User: The target is the bacterial PTS mannitol transporter subunit IIA.

Target sequence: MLKNLLNTEVVQVVEQVKDWREAVAISCRPLIENGSIEPRYVDAIYHSHDTIGPYYVVGPGIAMPHARPEEGANKLSLALTLIPSGVNFDADENDPVKLLIVLAATDSTSHIEAISQLAKLFDNEKDIQAILTAKTTQDILSVIARY

Starting nanobody, numbered sequentially along the chain: QVQLQESGGGLVQAGGSLRLSCAASGGIFVRIVRAWFRQAPGKAREFAAGITKNDGSIDYEDSVKGRFTISRDNAKNTMYLQMNSLKPEDTAVYYCAAGFGAPFLDYGEEGQYLYWGKGTQVTVSS

A model of the two together, with the target as the first chain:
Amino acid sequence: MLKNLLNTEVVQVVEQVKDWREAVAISCRPLIENGSIEPRYVDAIYHSHDTIGPYYVVGPGIAMPHARPEEGANKLSLALTLIPSGVNFDADENDPVKLLIVLAATDSTSHIEAISQLAKLFDNEKDIQAILTAKTTQDILSVIARY
Amino acid sequence: QVQLQESGGGLVQAGGSLRLSCAASGGIFVRIVRAWFRQAPGKAREFAAGITKNDGSIDYEDSVKGRFTISRDNAKNTMYLQMNSLKPEDTAVYYCAAGFGAPFLDYGEEGQYLYWGKGTQVTVSS
Repeated sequence: MLKNLLNTEVVQVVEQVKDWREAVAISCRPLIENGSIEPRYVDAIYHSHDTIGPYYVVGPGIAMPHARPEEGANKLSLALTLIPSGVNFDADENDPVKLLIVLAATDSTSHIEAISQLAKLFDNEKDIQAILTAKTTQDILSVIARY
Repeated sequence: QVQLQESGGGLVQAGGSLRLSCAASGGIFVRIVRAWFRQAPGKAREFAAGITKNDGSIDYEDSVKGRFTISRDNAKNTMYLQMNSLKPEDTAVYYCAAGFGAPFLDYGEEGQYLYWGKGTQVTVSS
């Protein structure tokens, strides 16, 4: 259930960031602070972006940063960050990105399960739009509570 | 819901060609890993070809390399499989599949594909 992975500790609204690297770093910070990922997980996301591009920008305004399980994922976890002012990820028609959902999984099975839960949310265009236009973390958590 | 619709299957003589299409609808996803799988009578479903949207990464099962070409048209949200030099062994139901993918998963890993078409029959007669 998505609501078990996205709680008040890992959902945040951040008005603006300097660039996509800061967006990723800020989005990962709650997971570093609670031990779900190691700082090197952020470096792995940066490396993948630099070498193969912003492959994790999955739709208009929506990014799902992630790296390999062995690159510093300690437990299955998600973090959600809404950036109302948006930030460019060099993702063409999908820029600016406003919603980041960081995914960390310890193996392929957990990774697939987390993506399956996220797909229910991403397939609901009204709920995604509600999150993208939310003003508070409570607004976001209210949508997540149905998942 | 993402919906996948295959078309282009049919009966063809050995040595012939077919072009399969897989249209996707109902989602907002732009960066989706797409693949073709096939299932011959009495056999397990197997990977045939896979493609990612943006980096041009493509993979083929060994038995179809050089004969099949996967491509996609992002504007139409449609994936294609051009099948040339068809053999009776290519007879199968062909399924298109879509998922989010990850850089550490092989295209042939079925678990990463969240959405599947109903399949289209390709029959190659000798």

Reply: All structures and effects on binding here come from a prediction model, so they are plausible estimates rather than measurements.

User: How does the binder fare with F29N, F104A and Y115F?

Reply: It ranks worse, so the starting design remains the incumbent. In that design, CDR1's F29 rests against target F122, CDR3's F104 nestles among target R68, P69, S108 and H111, and binder Y115 hydrogen-bonds to target D123. The mutant cannot be placed reliably on the target. Losing two rings and a hydroxyl may remove too much anchoring, but their effects cannot be separated.

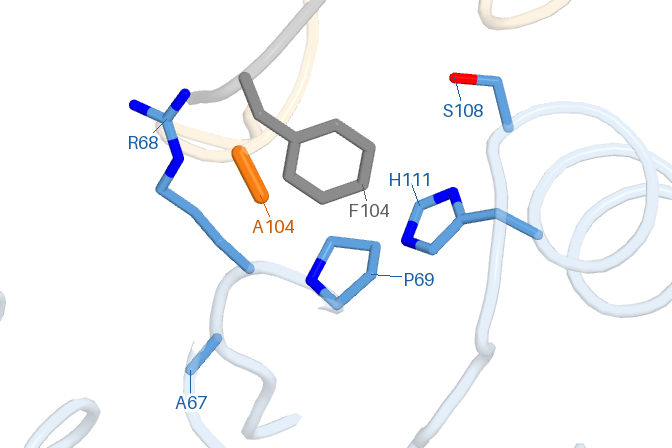
F104A near target R68, P69, S108 and H111, with the old side chain gray, the new one orange and target residues blue. Only one of the repeated predictions is pictured each time, with dashes for its possible hydrogen bonds; the description keeps to bonds found in a majority of the models.

User: What about G27K, F104Y and L114N?

Reply: They are predicted to be tolerated, without displacing the incumbent. Binder Y104 keeps most of the phenylalanine's neighbors, losing target S108 but hydrogen-bonding to H111, which suggests either ring fits. In CDR3, N114 trades target I115 and S116 for A119. CDR1 position 27 has no lasting contact either way.

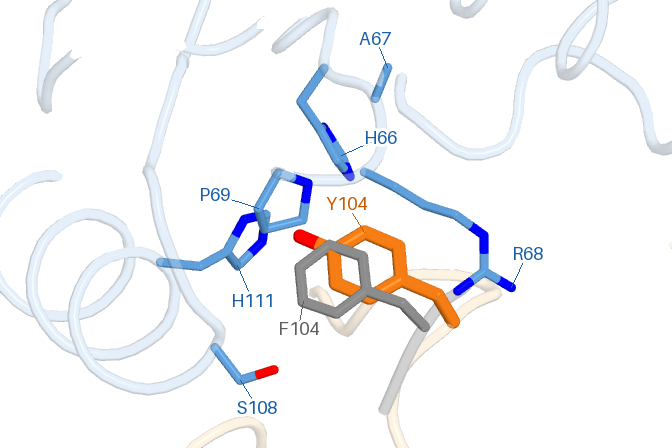
F104Y beside target H66, R68, P69, S108 and H111.

User: And R31H with G101S?

Reply: The mutant ranks about level, and the incumbent stays. In CDR1, R31 only grazes target V58, and histidine finds no stable partner. In CDR3, position 101 swaps a faint contact with target H66 for one with I115. Binder I28 picks up target I128, but little else changes.

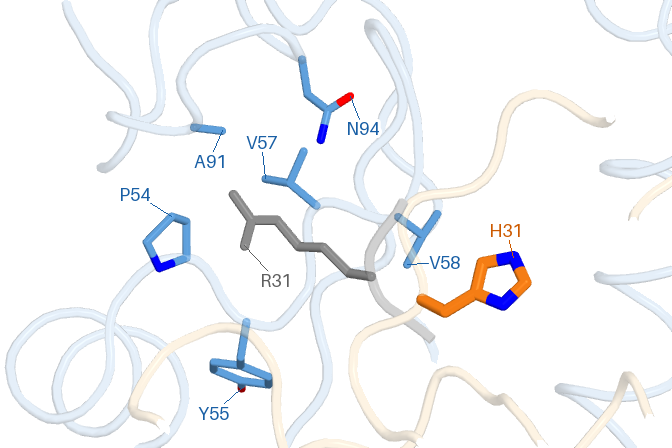
R31H near target Y55, V57 and V58.

User: What do V30R, A102L and P103I do?

Reply: This mutant is superior by the score and becomes the incumbent. In CDR3, A102 reaches only target H111, whereas leucine also meets H66 and I115. Binder I103 lies against target I52 and Y55, and its backbone hydrogen bond shifts from R68 to H66. Larger hydrophobic side chains plausibly fill this surface better, and replacing proline frees a backbone NH. In CDR1, position 30 loses target N94, while binder F29 and L105 gain target I62 and I112, respectively. No single mutation can be credited.

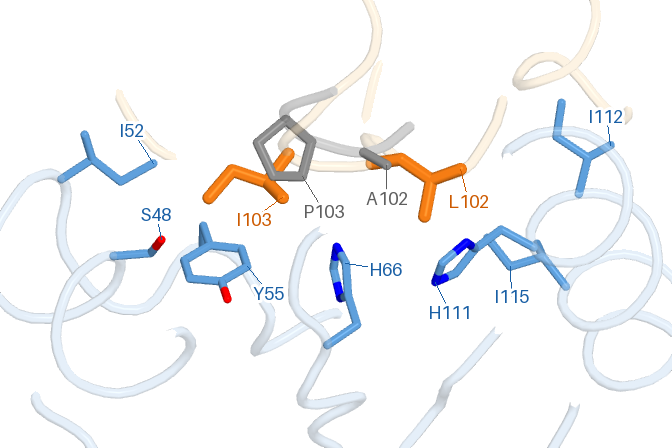
P103I and A102L among target I52, Y55, H66, H111 and I115.

User: How do I28Q and G101S compare with that?

Reply: They are predicted to be neutral and are not kept. CDR1 position 28 moves from target I128 to P60, and serine at 101 skims target H66 just as glycine does. Binder I103 and F104 gain contacts around H66, perhaps offsetting losses that include the salt bridge from binder K53 to target E93.

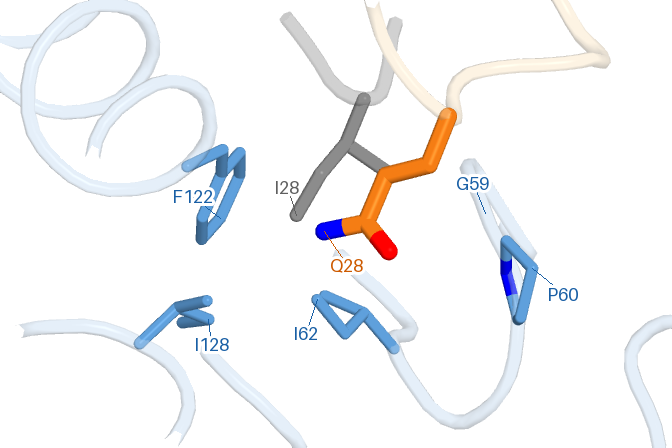
I28Q near target P60, I62, F122 and I128.

User: Suppose the mutations are F29L and G101P.

Reply: The pair ranks higher, giving a new incumbent. Binder L29 keeps target V58 and F122 while giving up I62, so an aromatic ring seems unnecessary there. Binder P101 settles against target V58, where glycine only brushes H66. Proline may both add hydrophobic surface and stiffen CDR3, though its effect is not isolated. The gain comes despite losing the bridge from binder K53 to target E93.

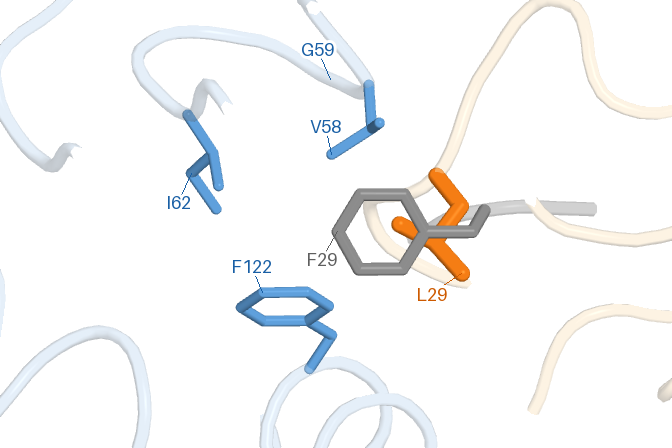
F29L beside target V58, I62 and F122.

User: What happens with I32L and S57A?

Reply: They are predicted to be advantageous, and both carry forward. Neither position, in CDR1 and CDR2 respectively, holds a contact with the target before or after. Elsewhere, binder F100 gains target V58 and binder L114 gains A119, while binder L102 loses I115. The loops may be subtly repositioned, but the contacts do not really explain the result.

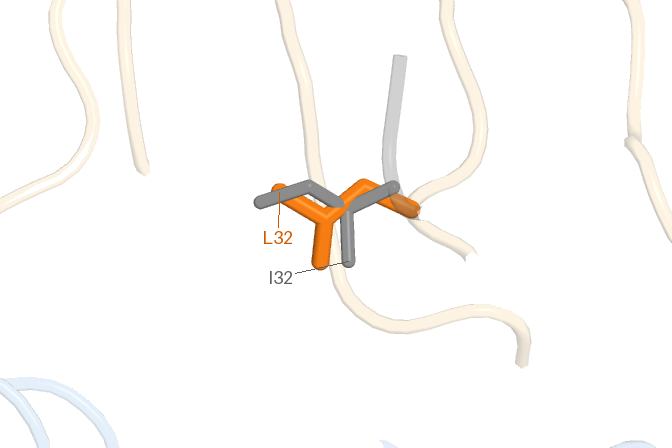
I32L, with no target residue close enough to draw.

User: How about R31G, F100Q and G111D?

Reply: This mutant ranks far worse and is dropped. CDR3's F100 fills a hydrophobic patch of target V58, M64, I115, A119 and F122, of which polar glutamine retains only I115. Binder G31 loses arginine's hydrogen bond to the backbone of target A91, and binder D111 stays at the fringe of target I112. Vacating the hydrophobic patch is the likeliest cause, although the other mutations may contribute.

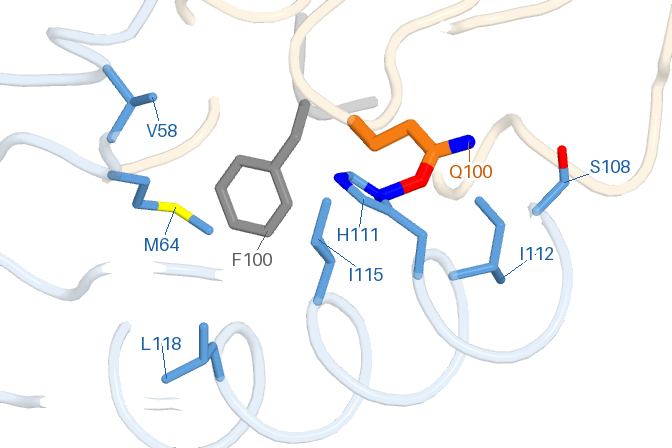
F100Q near target V58, M64, I115 and L118.

User: And L114I with Y115H?

Reply: The mutant is inferior by the score, so the incumbent stands. Binder I114 keeps target A119 but loses I115, possibly because its branching shortens its reach. Binder H115 still hydrogen-bonds to target D123 but no longer lies against it as tyrosine does. Binder F100 also loses target V58. Preserving the hydrogen bond does not appear sufficient.

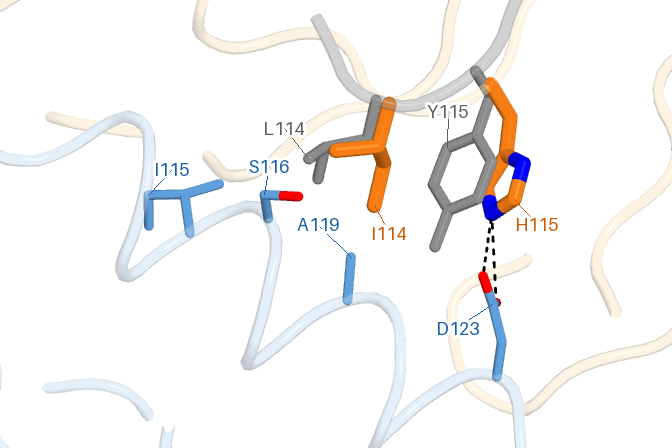
L114I and Y115H facing target I115, S116, A119 and D123.

User: What is the effect of R31N and G111K?

Reply: They are predicted to stabilize the complex, and this mutant takes over as incumbent. In place of arginine's bond to target A91, binder N31 hydrogen-bonds to the backbone of target Y55 and V57, rests on V58 and pairs with it backbone to backbone. A short amide seems well suited to these exposed peptide groups. Binder K111 lies against target I112, presumably through its aliphatic stem, and binder R30 gains target P60. Either mutation, or both, could be responsible.

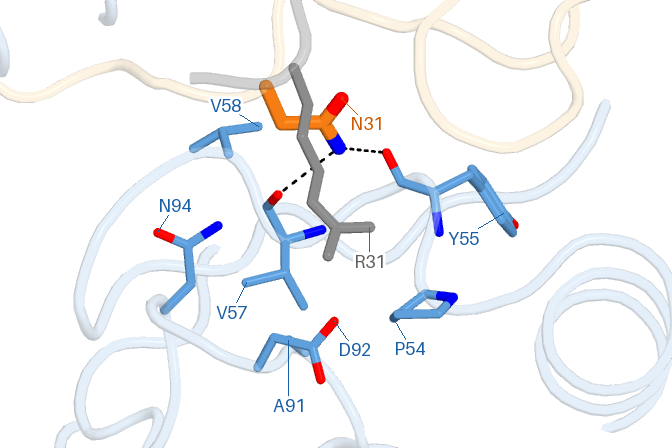
R31N beside target Y55, V57, V58 and A91.

User: What if G27K is combined with F100M?

Reply: The combination ranks lower and is set aside. Binder M100 retains target M64, I115 and F122 but loses L118 and A119, so a flexible chain probably fills the patch less fully than a ring. Binder K27 only just reaches target P60 and E125, and binder R30 slips off G59 and P60. G27K appears in an earlier neutral mutant, which points tentatively toward F100M.

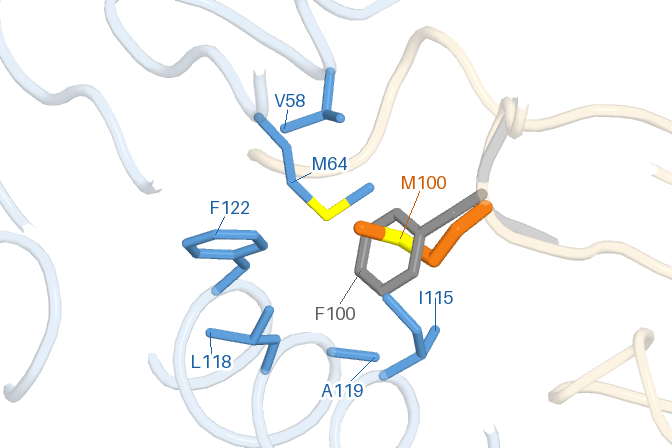
F100M among target V58, M64, I115, L118, A119 and F122.

User: How do L114S and Y115K fare?

Reply: They are predicted to destabilize the complex, leaving the incumbent in place. Binder K115 makes a salt bridge with target D123 but lacks tyrosine's close fit against it. Small, polar S114 loses target I115 and scarcely reaches A119. A charge pair that is probably exposed to water may not repay the lost packing.

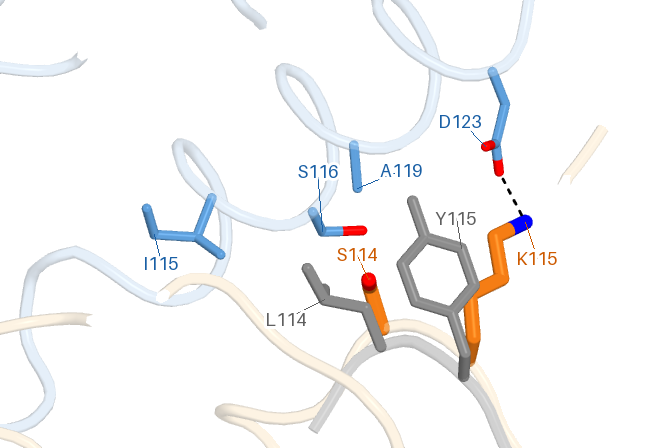
Y115K and L114S near target I115, A119 and D123.

User: And I103Y with Y115N?

Reply: That mutant ranks much lower and is discarded. Binder Y103 keeps the backbone bond to target H66 and reaches S48 and I52, but gives up isoleucine's packing against H66 and A67. Binder N115 loses target D123 altogether. The bulkier ring may sit poorly and asparagine may be too short, but the cost cannot be divided between them.

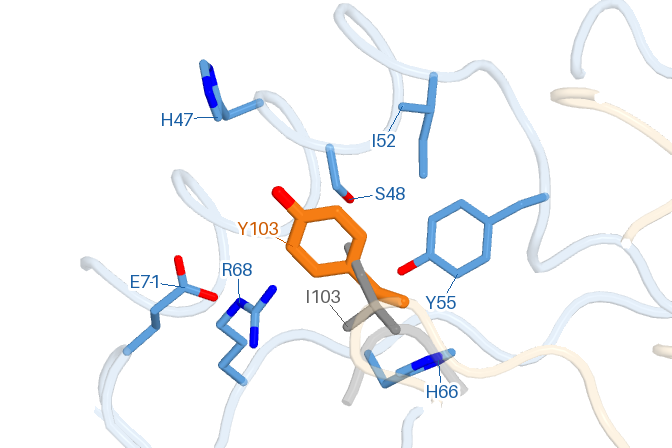
I103Y near target S48, I52, Y55, H66 and R68.

User: What comes of L29K and R30N?

Reply: They are predicted to be damaging, so the incumbent holds. Binder K29 abandons target V58 and F122, hydrophobic neighbors that offer a charge little. Binder N30 hydrogen-bonds to target N94 but loses arginine's contacts with G59 and P60 and the backbone pairing with V58. With binder I28 also leaving target F122, CDR1 seems to loosen.

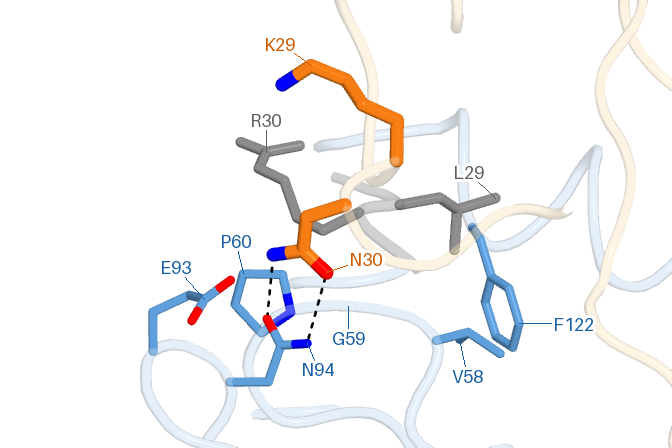
R30N and L29K near target V58, G59, P60, N94 and F122.

User: What about R30N with N31I?

Reply: This mutant is far inferior by the score and is not adopted. Both binder positions keep their backbone pairing with target V58, and I31 still rests against it. However, isoleucine's side chain cannot hydrogen-bond, and the links to the backbone of target Y55 and V57 disappear. Binder N30 again trades target G59 and P60 for N94. The result suggests that the amide at 31 matters, though R30N may share the cost.

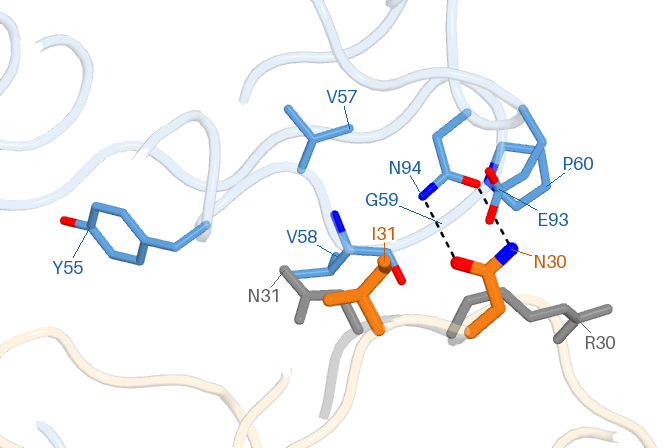
N31I and R30N beside target Y55, V57, V58, P60 and N94.

User: How does N54V with Y115F rank?

Reply: It ranks worse, and the incumbent is unchanged. In CDR2, V54 keeps asparagine's contact with target Y55 and adds G53. Binder F115 lacks the hydroxyl and loses its hold on target D123. That looks like the more probable cause, although a new backbone bond from binder V2 to D123 appears and neither mutation is tested alone.

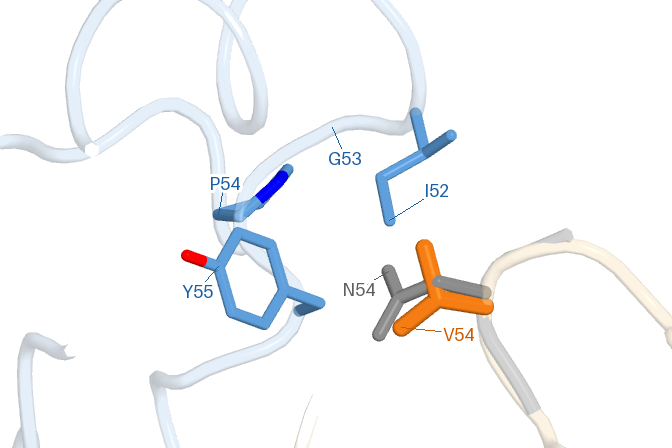
N54V near target I52, G53, P54 and Y55.

User: Which design is best overall?

Reply: The incumbent carrying F29L, V30R, R31N, I32L, S57A, G101P, A102L, P103I and G111K ranks far better than the start, and its interface is confidently predicted.

Its sequence is: QVQLQESGGGLVQAGGSLRLSCAASGGILRNLVRAWFRQAPGKAREFAAGITKNDGAIDYEDSVKGRFTISRDNAKNTMYLQMNSLKPEDTAVYYCAAGFPLIFLDYGEEKQYLYWGKGTQVTVSS

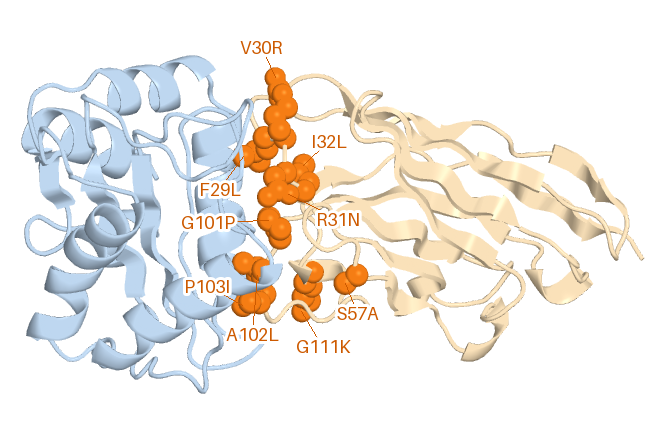
The whole final complex, with the target pale blue, the binder pale orange and side chains that differ from the start as orange spheres.

User: What does this target want from a binder?

Reply: The predictions favor a hydrophobic CDR3. Binder F100 covers target M64, I115, L118, A119 and F122, and P101 meets V58. Aliphatic L102 and I103 surround target H66, while an aromatic ring at binder 104 sits by target R68, P69 and H111. Farther along, binder K111 rests on target I112, L114 spans target I115 and A119, and binder Y115 offers target D123 both a ring and a hydroxyl.

In CDR1, they favor hydrophobic I28 and L29 against target F122, R30 along target G59 and P60, and the short amide of N31 bonding to the backbone of target Y55 and V57. The salt bridge from binder K53 to target E93 is present in the best design but seems less essential.

Since the mutations come in groups, the cautions are inferences. The predictions disfavor polar residues at binder 29, glutamine or methionine at 100, alanine at 104, tyrosine at 103, isoleucine at 31, asparagine at 30 and replacing Y115. Above all, avoid trading snug packing or hydrogen bonds to the target's backbone for a lone polar contact.